A glycine, the middle one of three in a short loop, marks this site on nucleoid-associated protein CL889_04565 from the Terrabacteria group. Nearby lie a second loop and a helix, both rich in aspartate. The binder is a nanobody, numbered sequentially along its chain. All structures here are computed rather than measured, as is every verdict on whether a mutation helps, harms or leaves binding alone.

Target sequence: MKWKQPQPKGNRNLLKQAQQIQSQIAKAQEEMDIAKVESSAGGGAVKVIATGKQTIDSITIDPSVIDAEDIDLLQDLIMTAVNDALEKSKALVNERMGAITGGLGLPGIL

Starting nanobody: EVQLVESGGGLVQAGGSLRLSCAASGFTISLNLVYWYRQAPGKEREWVAAILRSGRTRYADSVKGRFTISRDNSKNTVYLQMNSLKPEDTAVYYCNVAKRGPSGRIRDYWGQGTQVTVSS

Predicted structure:
């Protein structure tokens, strides 16, 4: 003789919370895809805007820093501004995702 | 310690002259890109003049022919000679150095600024 074992109501509440967290993560990812951050170097002579997708949206270079006899300086300024912008983009995304996963205390959710 | 100290600002009549100084300590100023910037109340900061590591100079259109940037390596100092001053030149003037920091990245260092006021 077989009989069905009732499912505990607590399992349905955990599933609902997991679905809510997955929805919050999806919404946060959409927000980060369009988010923009800015960095600069050389007093603003080089400015870089990056997206939350870890892409470079724009690079602006003021002609005042351009010198054919010192290309290395321009390269260093560009690399600095780009790397700083990408670090800001990564930090922004990590803070947003960390607030969703760490602030709710749900086991097994990352 | 890296420091920049601006001096030479003040009140001057239109048509007058001032010379600003940016004294550097803790590094060699001639090995670095040096800018003069200015900021008027309620406006964005704008560059004015630059002296490149090569010694080549650059100027914003609004100051060409009136301002001259120079450096004296023996005094570790950059100057901004400002002639034919106009009320529109009224601002706080800042010196900026773009220098490689400990991380290997170029970092901006700023002085505290010096006030220039040009009366009509």

Mutated positions always belong to the nanobody. Each variant is built on, and compared with, the working design, the best so far.

## R56K/R58N

In CDR2, R56 forms salt bridges with target D67 and E69, while R58 rests on target S64 and hydrogen-bonds to the I66 backbone. The modelled interface improves, and this becomes the working design. K56 takes over the bond to I66, and N58 lies against S64 and bonds to its backbone. Shorter side chains may suit this loop, though neither mutation can be credited alone.

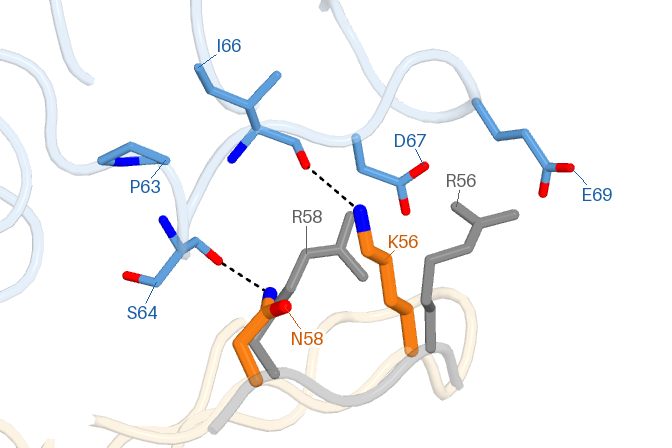
R56K and R58N near target S64, I66, D67 and E69, with old side chains gray, new ones orange and target residues blue. Each close-up shows one of several predicted models, with close polar atoms joined by dashes; the description keeps to bonds found in a majority of the models.

## N58L

Leucine replaces the asparagine just placed against target S64. The variant is far less likely to bind, by the model, and has no reliable pose. Leucine is similar in size but cannot hydrogen-bond to the target backbone as both arginine and asparagine do, which probably explains the loss.

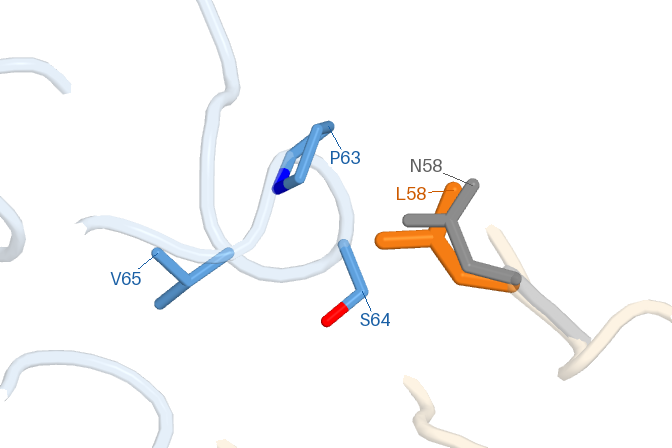
N58L beside target P63, S64 and V65, overlaid on the earlier design's pose.

## R53Y/N58M

CDR2's R53 pairs with target D70 and leans on L73, and N58 bonds to the S64 backbone. The predicted effect is strongly negative, with no trustworthy placement. Losing either the charge or the polar amide could be responsible.

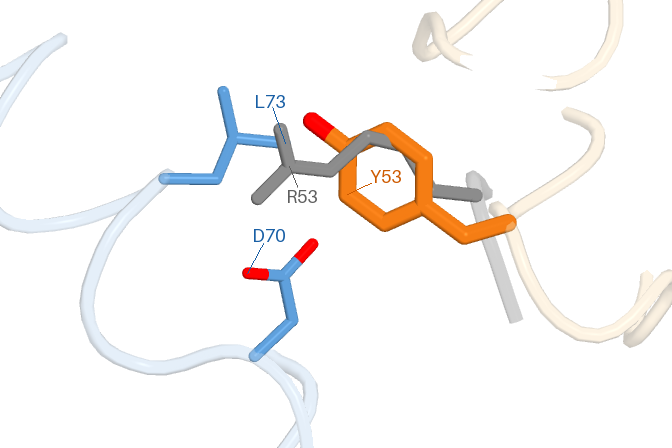
R53Y near target D70 and L73, superimposed on the earlier design's pose.

## R53S/R105T

Besides R53, this changes CDR3's R105, which lies along target T80 and N83 and pairs with D84 and E87. The variant is far inferior by the score, and its pose is uncertain. Removing two positive charges opposite an acidic surface is a plausible cause, but their shares are unknown.

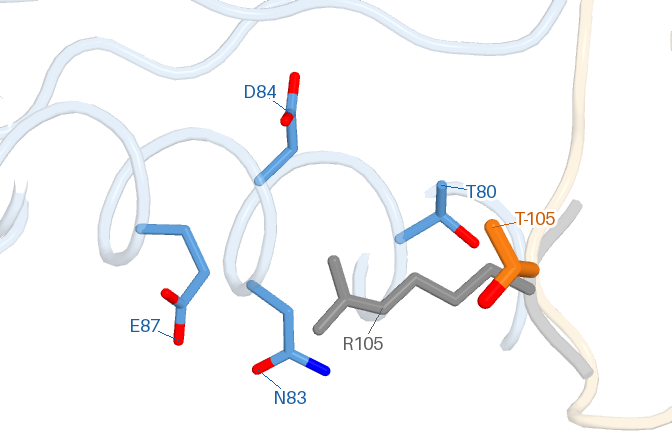
R105T beside target T80, N83, D84 and E87.

## A98Y

A98 in CDR3 only grazes target G42 and L77. With tyrosine, the modelled interface deteriorates sharply and no convincing pose emerges. The space between the target's glycine loop and helix is probably too tight for a ring.

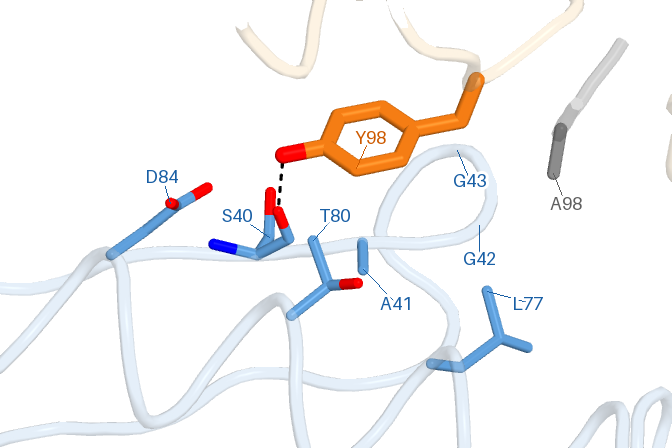
A98Y among target G42, G43, L77 and T80.

## L33V/N96S

CDR1's L33 sits against target L73, and CDR3's N96 brushes G42 and G43. By the model, binding becomes much less likely, without a dependable pose. Valine may fall short of L73, although serine could also contribute.

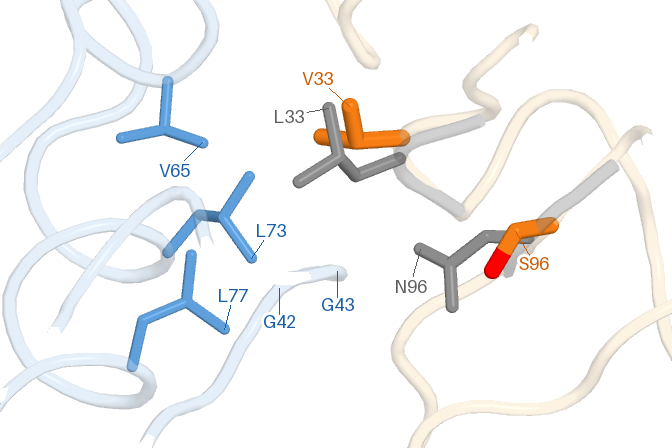
L33V and N96S near target G42, G43, L73 and L77.

## A98G/I106L

A98 has only its light contacts, whereas I106 in CDR3 nestles against target D76 and L77 and bonds to T80 through its backbone. The predicted effect is heavily negative, and the nanobody cannot be placed with confidence. Glycine may loosen the loop, or leucine's different branching may spoil the fit.

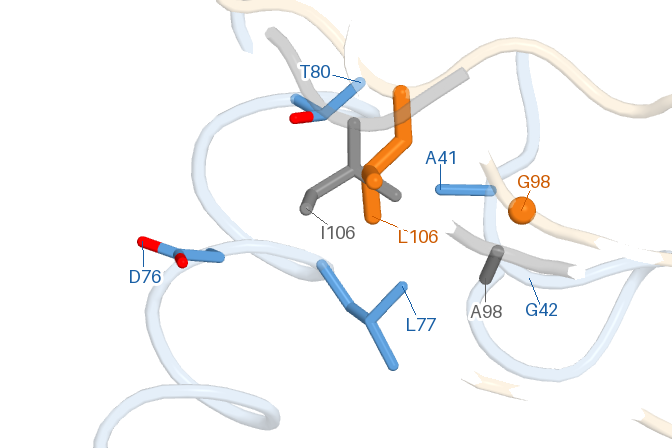
A98G and I106L near target G42, D76, L77 and T80.

## N58H/I106L

The same change at I106 now accompanies histidine in place of N58, the partner of target S64. This variant is also far inferior by the score, with an unresolved pose. Suspicion falls on the shared I106L, but it is never tested alone, and position 58 is already known to be sensitive.

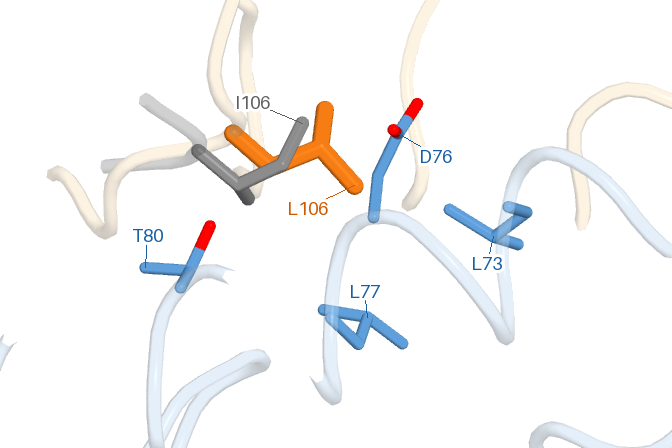
I106L beside target L73, D76, L77 and T80.

## Y35F/R53H

CDR1's Y35 covers target A45 and S64 and hydrogen-bonds to S64, while R53 pairs with D70. The modelled interface deteriorates badly, leaving no credible pose. Phenylalanine lacks the hydroxyl and histidine is mostly uncharged, so either lost interaction may matter.

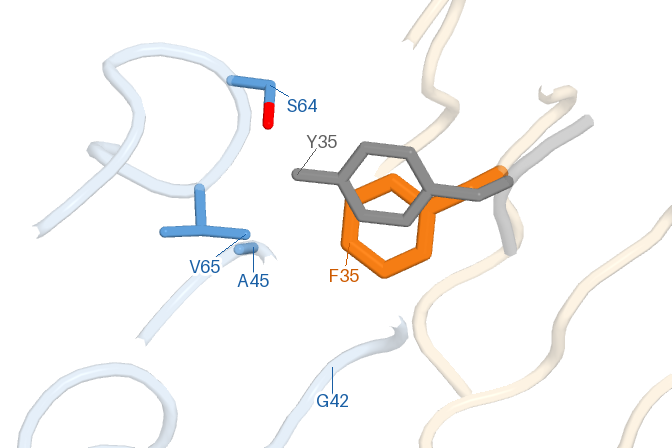
Y35F near target G42, A45, S64 and V65.

## G104R

G104 in CDR3 has no lasting contact with the target. The arginine variant is more likely to bind, by the model, and becomes the working design. R104 lies against target D76 and forms a salt bridge with it, and nanobody R45 gains a bond to the G43 backbone. An idle position now reaches the acidic helix, the likely source of the gain.

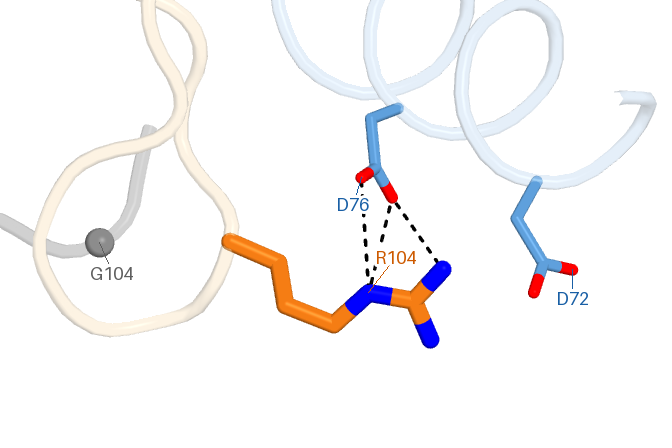
G104R beside target D72 and D76.

## D108E

CDR3's D108 lies against target A41 and G42 and hydrogen-bonds to the backbone of G42 and G43. Glutamate is inferior by the score. It keeps those contacts, but nanobody R45 loses its bond to G43. The extra methylene may disturb the close fit around the glycine loop.

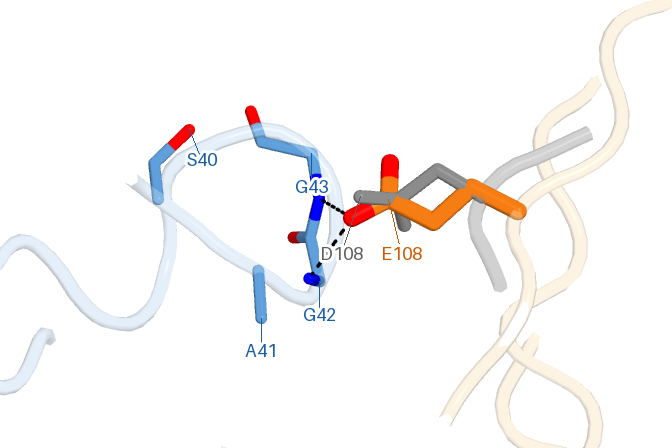
D108E beside target A41, G42 and G43.

## L31R/T57I

Neither L31 in CDR1 nor T57 in CDR2 touches the target consistently. The predicted effect is positive, and both mutations are carried forward. The new residues make no steady contact either, and K56 loses its bond to target I66, so the contacts do not explain the gain.

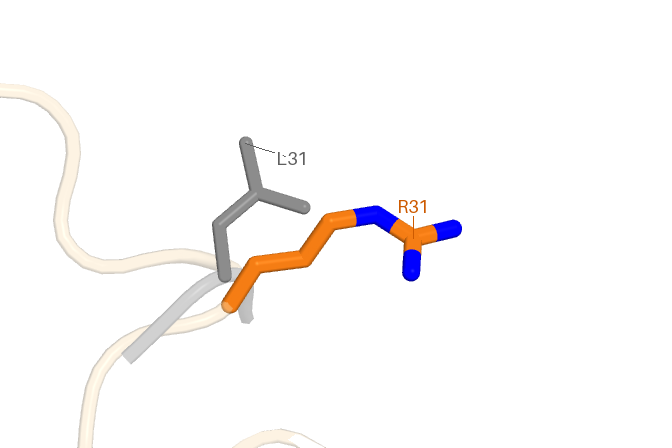
L31R, with no target residue close enough to draw.

## T28I

T28 in CDR1 also lacks a stable target contact. The variant is about equal by the score and is not kept. I28 likewise stays off the interface, which may be why it matters little, despite small contact shifts elsewhere.

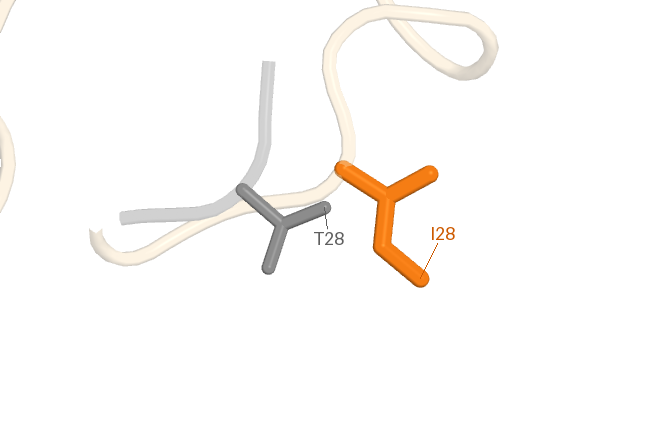
T28I, with no target residue near enough to show.

## L52D

CDR2's L52 rests on target V65 and D67. With aspartate, the modelled interface deteriorates greatly. D52 puts a negative charge near D67, and nanobody L33 and R53 lose their packing on V65 and L73, respectively. Repulsion and lost hydrophobic contact probably act together.

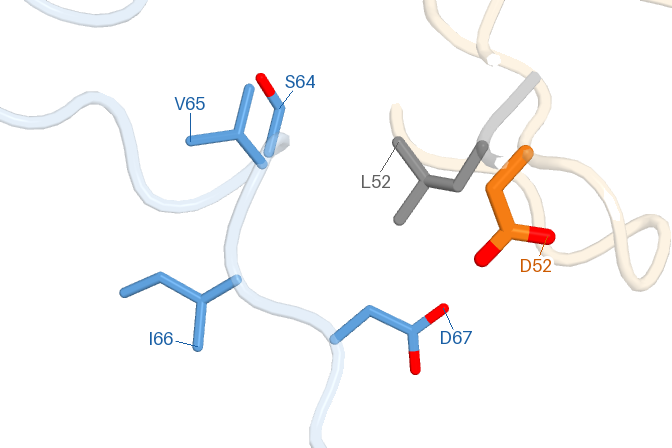
L52D beside target S64, V65, I66 and D67.

## Y35E

Y35, which covers target A45 and bonds to S64, now changes alone. The variant is less likely to bind, by the model. E35 only skims G42, G43 and V65, and nanobody W47 loses its hold on target D62. Glutamate apparently cannot replace the ring and hydroxyl together.

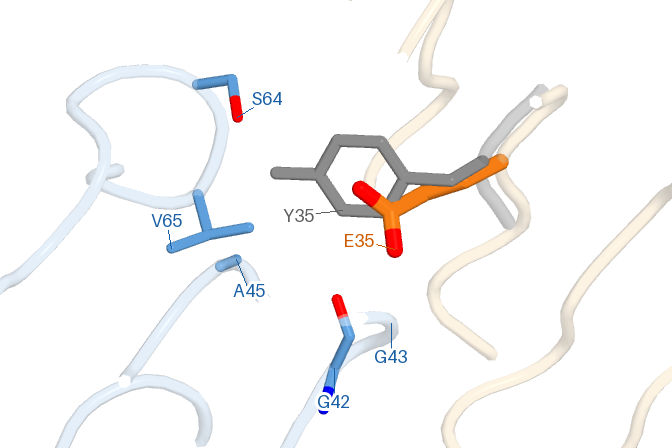
Y35E near target G42, G43, A45, S64 and V65.

## S30G/N96L/R100T

CDR1's S30 has no steady contact, N96 brushes the target's glycine loop, and CDR3's R100 pairs with target D76. The combination is superior by the score and becomes the working design. G30 stays clear, L96 settles on G42, and T100 hardly reaches D76. Nanobody R53 now pairs with D76, and R104 adds D72. Closer packing and redistributed salt bridges may both help, but no mutation is isolated.

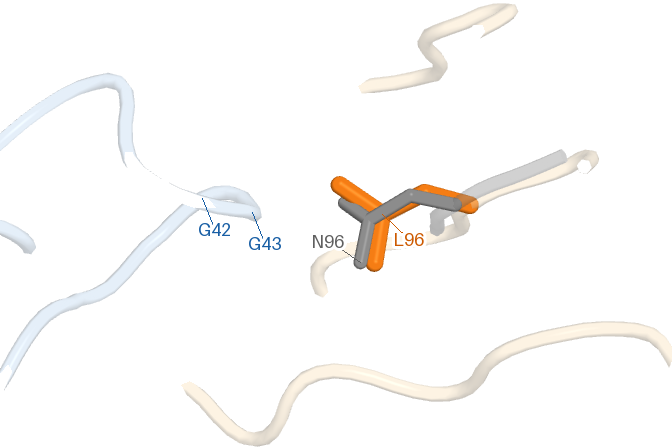
N96L beside target G42 and G43.

## R104W

R104 pairs with target D72 and D76 and hydrogen-bonds to Q75. Tryptophan leaves the predicted outcome essentially unchanged, so arginine stays. W104 lies farther along the helix, on M79, T80 and N83, with a backbone bond to T80. This packing seems to offset the lost salt bridges.

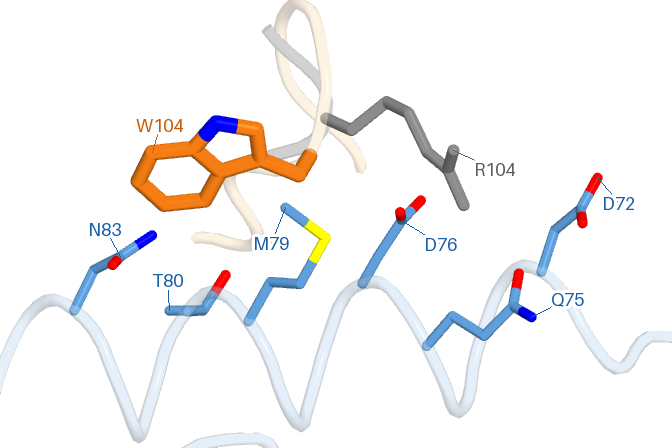
R104W along target D72, Q75, D76, M79, T80 and N83.

## R105K

R105 forms a salt bridge with target D84. With lysine, the variant is about as likely to bind, by the model, and is not adopted. K105 keeps the charge but makes only faint contact with T80, suggesting that this particular bridge is dispensable.

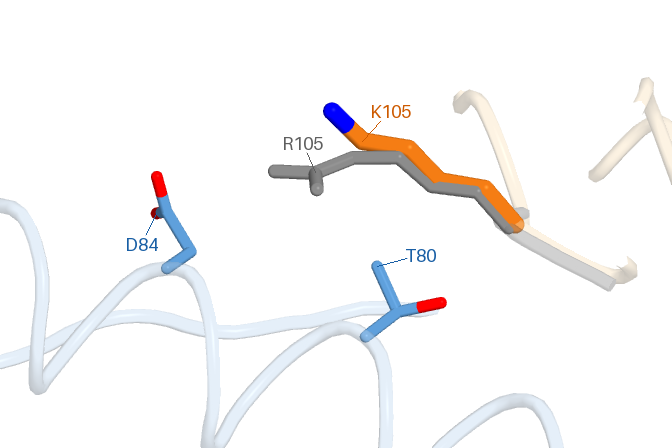
R105K near target T80 and D84.

## What the target wants

The best design overall carries S30G/L31R/R56K/T57I/R58N/N96L/R100T/G104R. It is far superior to the start by the score, and its interface is modelled with confidence.

Final nanobody: EVQLVESGGGLVQAGGSLRLSCAASGFTIGRNLVYWYRQAPGKEREWVAAILRSGKINYADSVKGRFTISRDNSKNTVYLQMNSLKPEDTAVYYCLVAKTGPSRRIRDYWGQGTQVTVSS

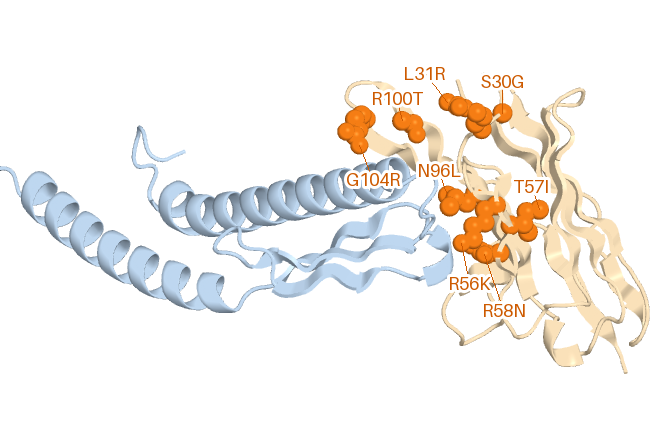
The final complex, with the target pale blue, the nanobody pale orange and side chains that differ from the start as orange spheres.

At the target's glycine loop, G42 to G44, the predictions favor a close fit and hydrogen bonds to the backbone. Nanobody Y37 and D108 supply the bonds, while L96 and W110 add packing. Aspartate is preferred to glutamate at 108, and a bulky ring at 98 is best avoided.

Along target D62 to D67, they favor tyrosine at nanobody position 35, a hydrophobic side chain at 52 and a backbone hydrogen-bond partner such as asparagine at 58, supported by W47, S54 and K56. Avoid acidic residues at 35 and 52, and leucine at 58.

On the acidic helix, they favor a large side chain at nanobody position 104, either arginine for salt bridges or tryptophan for packing, while 105 accepts arginine or lysine. L33, R53 and I106 cover target L73, D76 and L77 and are prudent to keep, although they are only ever changed alongside other residues.